Researcher: This site on a PqqD family protein from Bacteriovoracales mixes greasy helix side chains with charged groups and a stretch of strand. How does a nanobody cover the nonpolar surface while satisfying the polar groups around it?

The target is: MKIDLNKDVVYFMDEETLVITDLNADAKAYRVSGSLAKFSYELFQGNSTFTKLSKKFKEDEVKQLKSFLKDLESLSILRLSESAD

The starting nanobody is: QVQLQESGGGLVQAGGSLRLSCAASGHIFSDRDMGWFRQAPGKEREFVGAISKYPSFTSYADSVKDRFTISRDNAKNTVYLEMNNLKPEDTAVYYCAAERPDRFGGDSPEDYEYWGQGTQVTVSS

Backbone model:
Amino acid sequence: MKIDLNKDVVYFMDEETLVITDLNADAKAYRVSGSLAKFSYELFQGNSTFTKLSKKFKEDEVKQLKSFLKDLESLSILRLSESAD
Amino acid sequence: QVQLQESGGGLVQAGGSLRLSCAASGHIFSDRDMGWFRQAPGKEREFVGAISKYPSFTSYADSVKDRFTISRDNAKNTVYLEMNNLKPEDTAVYYCAAERPDRFGGDSPEDYEYWGQGTQVTVSS
């Protein structure tokens, strides 16, 4: 699985909270905390892969990480593709 | 319109256990992160813990970590708080809350938009 952030989406860590802002949607912002924030921040930086980052998670947790990313896709924050990584 | 109703509060001796339930009406339950907060007399409402709509992901205040467990049953629209090794400091009114749809795992009351009426937990020494 590979992710591509939409070009008008910006993100940053506000202490332990990941803030994701969609500049095309009147700067609508989403705030993510906890394990999802840390995982997403590392994934968004592009320095690692979903497969590598998900290794420390159990099988049902990996399925839920995928569900979270699909929800971000439905919010137009990113696009998902199935690619070898 | 969403209504949240806590139940399962009561009096328990220190070291004991108690399970709280929070039933939600409406269809928003499975689409929301859910949180537990508590408020002791004379104190501000404080975060206890939260469970994501992706329910393997939970978070807890340091004061309750390893003693409290949050779970959810989306088929019953219910979230649970299992409290073990209770201490007198855990005495408070416990509130269930539903998080705003643009927040994931928030630990502040401003992250939550629907609140239950609360259930009293009293831990005697």

Modeller: We can compare mutations against the parent sequence, meaning the best design so far. Every structure and binding change here is a computed prediction, not a measurement. Numbering runs sequentially along each chain, without an antibody scheme.

Researcher: The first candidate takes binder tyrosine 54 to threonine and glycine 106 to serine. Tyr54, in CDR2, lies against target Leu36, Gln64, Ser67, Phe68 and Asp71, hydrogen bonding to the last. Gly106, in CDR3, grazes target Ser33. Should affinity rise or fall?

Modeller: It is expected to fall sharply, and no reliable pose emerges. Threonine probably cannot fill the ring's space, though the two mutations cannot be separated.

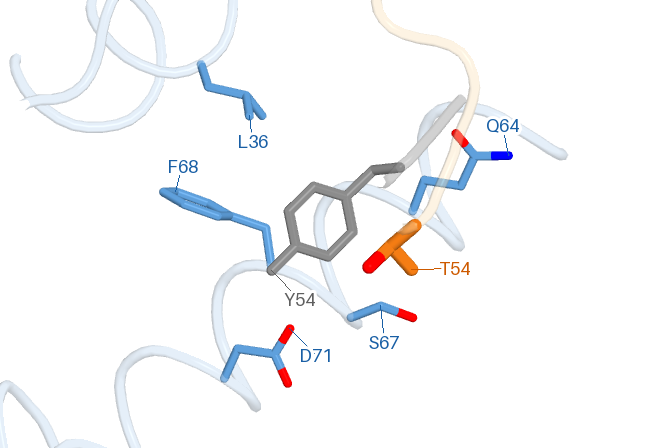
Tyrosine 54 to threonine, laid onto the parent's pose near target Leu36, Phe68 and Asp71, with the old side chain gray, the new one orange and target residues blue. The close-ups each come from a single predicted structure, whose polar contacts are dashed; some don't hold up in repeat predictions, and the text doesn't count them.

Researcher: Binder Asp102, in CDR3, rests on target Tyr30 and pairs its backbone with target Arg31. Is aspartate 102 to tyrosine favourable?

Modeller: No, it is predicted to be unfavourable, with an uncertain placement. A bulky neutral ring may suit this spot, near target Lys28, less than a small acid does.

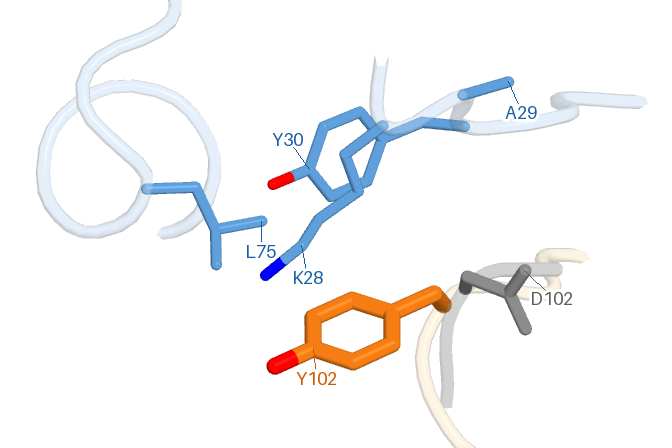
Aspartate 102 to tyrosine, with target Lys28, Tyr30 and Leu75.

Researcher: How does aspartate 102 to isoleucine, at that same strand contact, compare with the parent?

Modeller: It probably underperforms, and its pose is also unresolved. Extra nonpolar surface seems a poor substitute for the carboxylate.

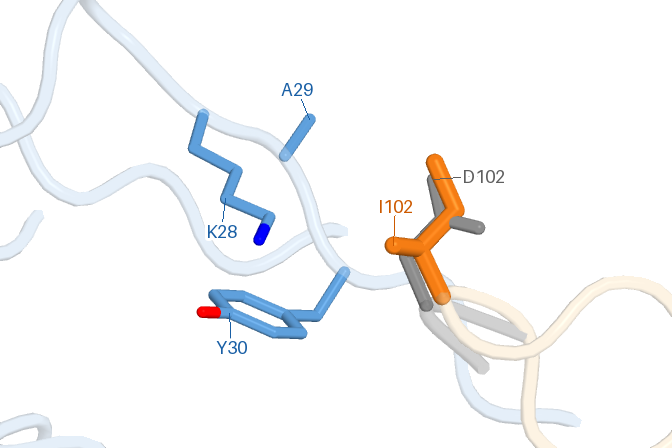
Aspartate 102 to isoleucine, with target Lys28, Ala29 and Tyr30.

Researcher: Take aspartate 102 to glycine with arginine 103 to glutamine. Binder Arg103 leans on target Arg31, positive against positive. Is the candidate stickier?

Modeller: No, less sticky by prediction, with no dependable pose. Any relief from repulsion may be outweighed by losing the acid and loosening the loop, but neither mutation is isolated.

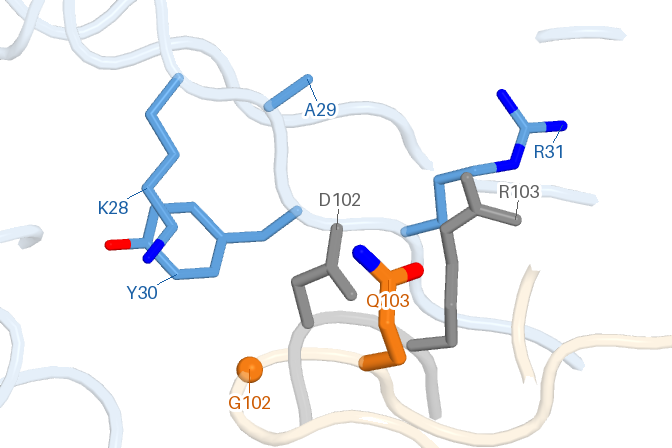
Aspartate 102 to glycine and arginine 103 to glutamine, with target Lys28, Tyr30 and Arg31.

Researcher: Consider lysine 53 to arginine and glycine 105 to phenylalanine. Binder Lys53, in CDR2, forms a salt bridge with target Asp71, while Gly105, in CDR3, only brushes target Ser33. Do they enhance or reduce affinity?

Modeller: They are expected to enhance it, and this becomes the parent sequence. Arg53 holds no lasting target contact, while Phe105 settles against Ser33. The added packing may help, though the credit belongs to the pair. The salt bridge appears dispensable.

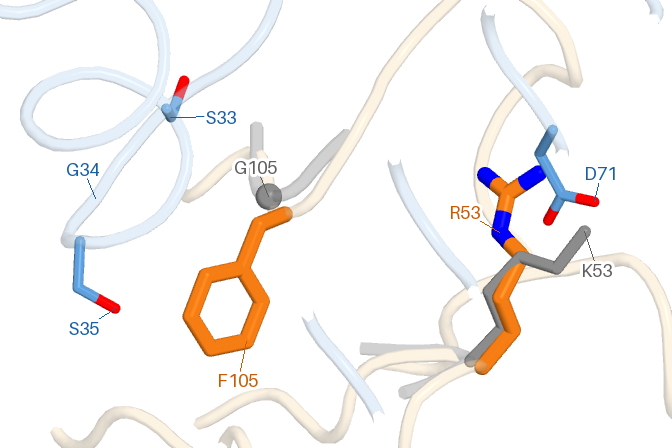
Glycine 105 to phenylalanine and lysine 53 to arginine, with target Ser33, Ser35 and Asp71.

Researcher: Tyrosine 54 to phenylalanine removes just the hydroxyl from the binder residue that bonds to target Asp71. Is that favourable?

Modeller: No, it is predicted to be strongly unfavourable, leaving no trustworthy pose. Since the ring remains, the hydrogen bond likely matters greatly.

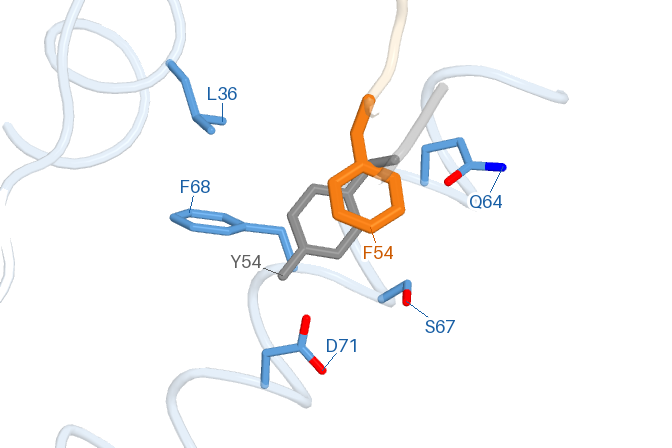
Tyrosine 54 to phenylalanine, with target Leu36, Phe68 and Asp71.

Researcher: Binder Phe104, in CDR3, now sits among target Tyr30, Val32, Phe68 and Leu72, with backbone bonds to Arg31 and Ser33. How does phenylalanine 104 to methionine compare?

Modeller: It probably falls far short of the parent and cannot be placed with confidence. This nonpolar pocket may need a broad, rigid ring rather than a flexible chain.

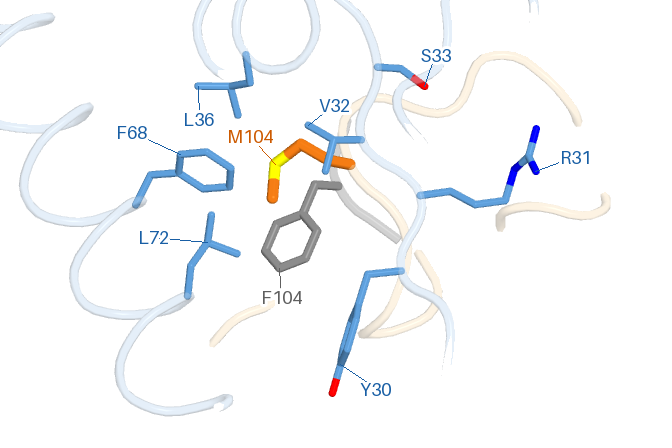
Phenylalanine 104 to methionine, laid onto the parent's pose near target Tyr30, Val32, Phe68 and Leu72.

Researcher: Back at the ring beside target Phe68 and Asp71, does tyrosine 54 to leucine make the binder stickier?

Modeller: No, it is modelled as much less sticky, without a settled pose. Leucine is greasy but offers neither a flat face nor a hydrogen bond donor, which may explain it.

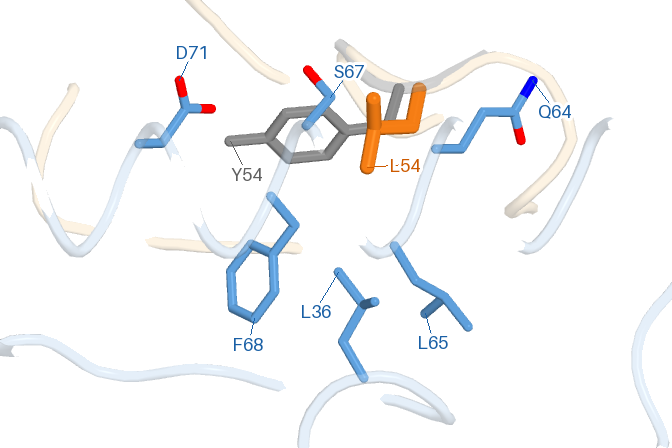
Tyrosine 54 to leucine, with target Leu36, Phe68 and Asp71.

Researcher: Binder Phe57, in CDR2, nestles against target Leu36, Glu61, Gln64, Leu65 and the target's own Phe57. What does phenylalanine 57 to glutamine do to affinity?

Modeller: A large reduction is expected, and the pose is uncertain. A polar amide is probably poor cover for those leucines and the target's ring.

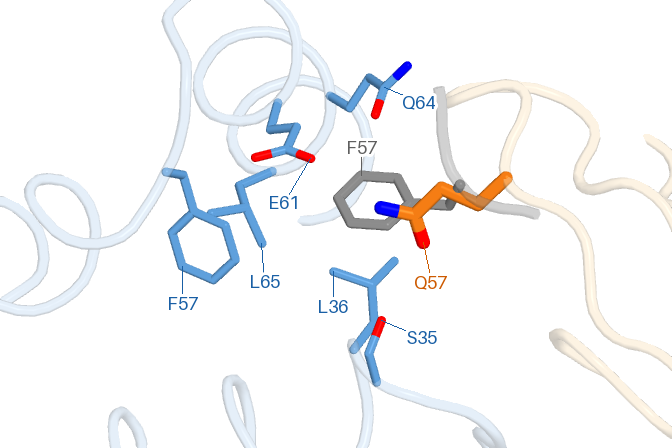
Binder phenylalanine 57 to glutamine, with target Leu36, Phe57 and Leu65.

Researcher: Is tyrosine 54 to arginine favourable, where the binder's hydroxyl meets target Asp71?

Modeller: No, the prediction is strongly unfavourable. Arg54 forms a salt bridge with Asp71 but presses against positively charged target Lys70. The pose shifts, and binder Ser56 loses hydrogen bonds to target Asp60 and Gln64. Charge pairing apparently cannot replace the ring's fit.

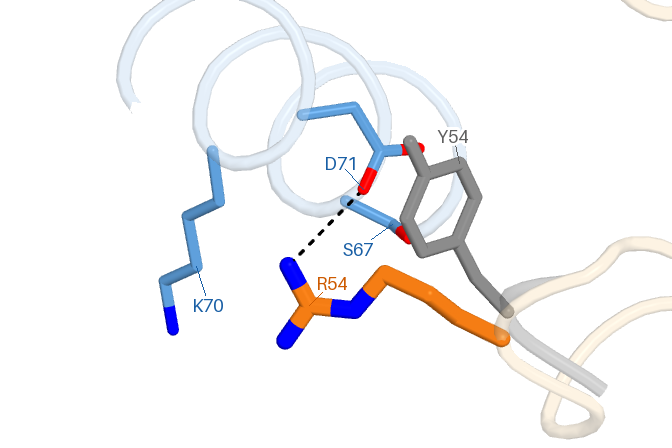
Tyrosine 54 to arginine, with the old binder laid onto the new pose near target Ser67, Lys70 and Asp71.

Researcher: Evaluate phenylalanine 104 to tryptophan, in the pocket lined by target Tyr30, Val32, Phe68 and Leu72.

Modeller: It probably outperforms the parent, and replaces it. Trp104 keeps those contacts and its backbone bonds while also reaching target Leu36 and Leu75. Binder Phe105 gains contact with Leu36 as binder Phe57 loses it. The larger ring seems to fill the pocket more completely.

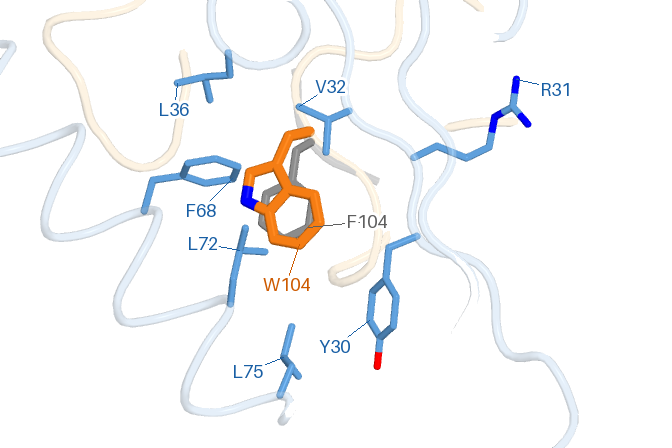
Phenylalanine 104 to tryptophan, with target Tyr30, Leu36, Phe68, Leu72 and Leu75.

Researcher: Binder Arg103 still lies against target Arg31. Does arginine 103 to tyrosine make it stickier?

Modeller: No, less sticky in the prediction. Tyr103 keeps the contact with Arg31 and removes the like charge, so the contacts do not explain the loss.

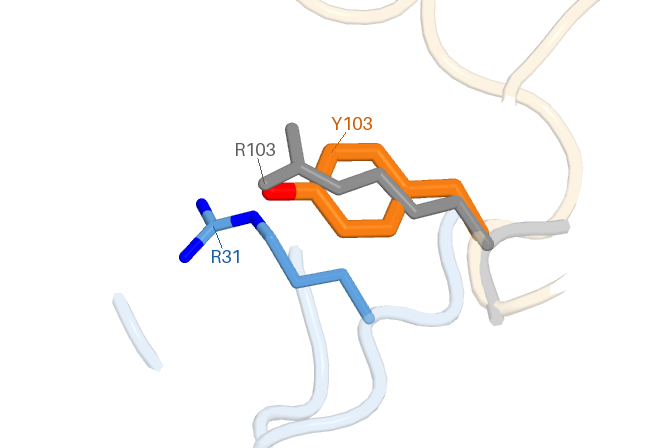
Arginine 103 to tyrosine, with target Arg31.

Researcher: Binder Phe57 currently touches target Phe57, Glu61, Gln64 and Leu65. Would phenylalanine 57 to tyrosine enhance or reduce affinity?

Modeller: It is expected to reduce it greatly. Tyr57 retains only Gln64, binder Ser56 loses its bonds to that residue, and binder Tyr54 leaves target Leu36. As with glutamine, a polar group seems unwelcome in this patch.

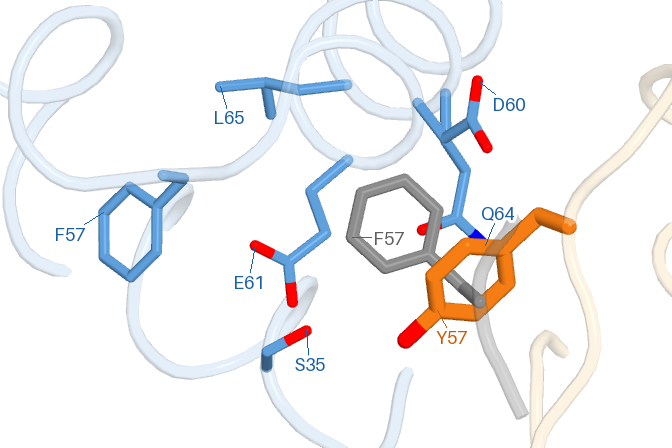
Binder phenylalanine 57 to tyrosine, with target Phe57, Glu61, Gln64 and Leu65.

Researcher: Is tyrosine 54 to serine with aspartate 102 to glutamate favourable? Tyr54 has its usual helix contacts, and Asp102 now adds a salt bridge with target Lys28 to its strand contacts.

Modeller: No, it is predicted to be very unfavourable. The pose moves, Ser54 scarcely reaches target Asp71, and Glu102 keeps the strand contacts but loses Lys28. Given earlier candidates I suspect the missing ring, though glutamate may contribute.

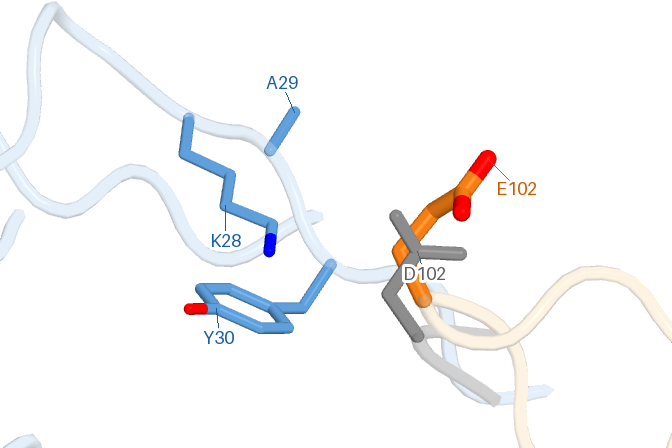
Aspartate 102 to glutamate, with target Lys28, Ala29 and Tyr30.

Researcher: Binder Phe105 rests on target Ser33 and Leu36. How does phenylalanine 105 to leucine compare?

Modeller: It probably outperforms the parent by a wide margin, and is carried forward. Leu105 touches the same residues, and binder Phe57 regains Leu36. A smaller side chain may let its neighbours seat better, although the contacts hardly explain so large a gain.

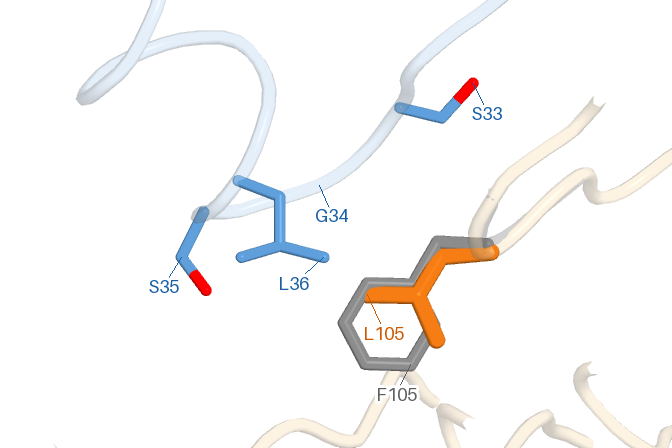
Phenylalanine 105 to leucine, with target Ser33, Ser35 and Leu36.

Researcher: Take proline 55 to serine and aspartate 111 to tyrosine. Binder Pro55, in CDR2, skims target Gln64, and Asp111, in CDR3, skims target Arg31. Is that stickier?

Modeller: No, it is computed to be far less sticky. Ser55 remains marginal and Tyr111 lies against Arg31, while binder Trp104 loses target Leu75. Proline's rigidity or the negative charge near Arg31 may have mattered, but I cannot say which.

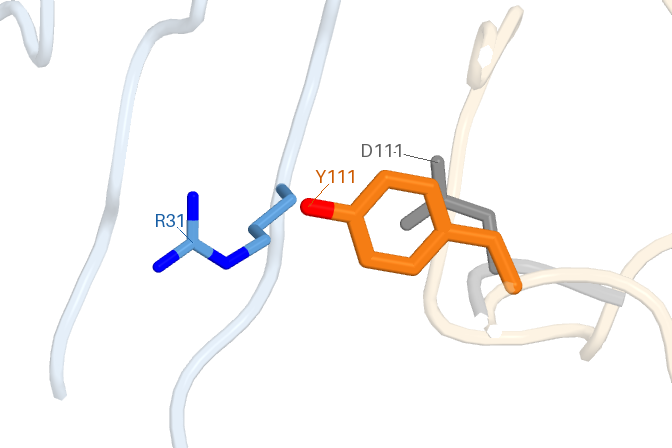
Aspartate 111 to tyrosine, with target Arg31.

Researcher: What about affinity with tyrosine 54 to tryptophan and arginine 103 to glutamine? Tyr54 still packs on target Leu36 and bonds to Asp71, and Arg103 faces target Arg31.

Modeller: A steep drop is expected. Trp54 keeps the other contacts but loses Leu36 and the hydrogen bond. Gln103 stays on Arg31, yet binder Asp102 loses its backbone pairing there. Either mutation could be responsible.

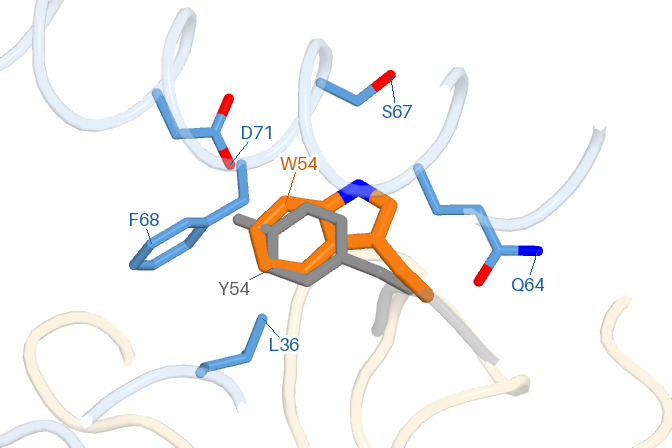
Tyrosine 54 to tryptophan, with target Leu36, Phe68 and Asp71.

Researcher: Binder Trp104 spans target Tyr30, Val32, Leu36, Phe68, Leu72 and Leu75. With Leu105 beside it, is tryptophan 104 to phenylalanine favourable?

Modeller: No, it is predicted to be unfavourable. Phe104 keeps the backbone bonds but packs only against Val32 and Phe68, and binder Tyr54 loses target Leu36 and Gln64. Tryptophan's size seems useful in this setting too.

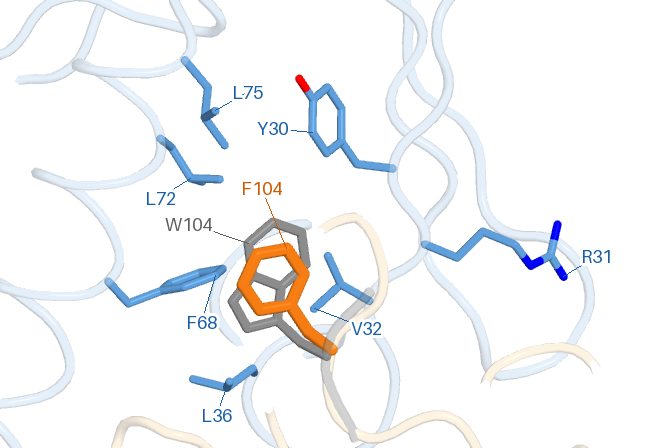
Tryptophan 104 to phenylalanine, with target Val32, Phe68, Leu72 and Leu75.

Researcher: Which design comes out best overall?

Modeller: The one with lysine 53 to arginine, phenylalanine 104 to tryptophan and, by way of phenylalanine, glycine 105 to leucine. It is predicted to bind far better than the start, with a confidently modelled interface.

Its sequence is: QVQLQESGGGLVQAGGSLRLSCAASGHIFSDRDMGWFRQAPGKEREFVGAISRYPSFTSYADSVKDRFTISRDNAKNTVYLEMNNLKPEDTAVYYCAAERPDRWLGDSPEDYEYWGQGTQVTVSS

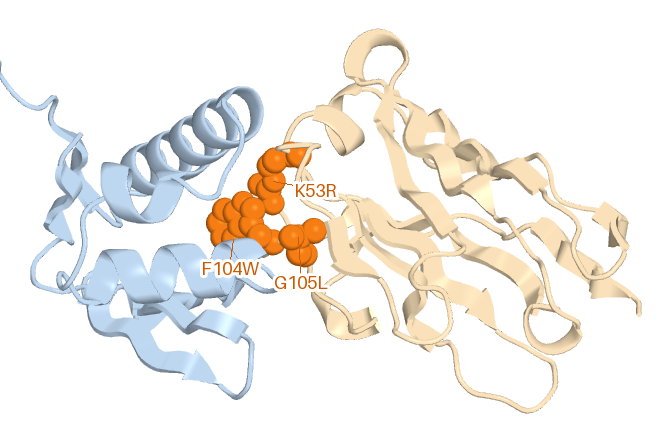
The final complex, with the target pale blue, the binder pale orange and side chains that differ from the start as orange spheres.

Researcher: What does this target want from a binder?

Modeller: The predictions favour three aromatic anchors on the binder: Tyr54, with its ring on the helix and its hydroxyl on target Asp71; Phe57, against the nonpolar patch around target Leu65; and Trp104, filling the pocket between strand and helices. Position 105 does best with a moderately sized hydrophobe, leucine, over target Ser33 and Leu36.

Around these, they favour binder Ser56 bonding to target Gln64, Asp102 pairing with target Lys28, and backbone bonds from positions 102 and 104 to target Arg31 and Ser33. Binder Arg103 is worth keeping despite its like-charged neighbour, whereas position 53 seems not to need a salt bridge. They disfavour replacing Tyr54 or Asp102, adding polarity at 57, shrinking 104, and changing Pro55 and Asp111 together.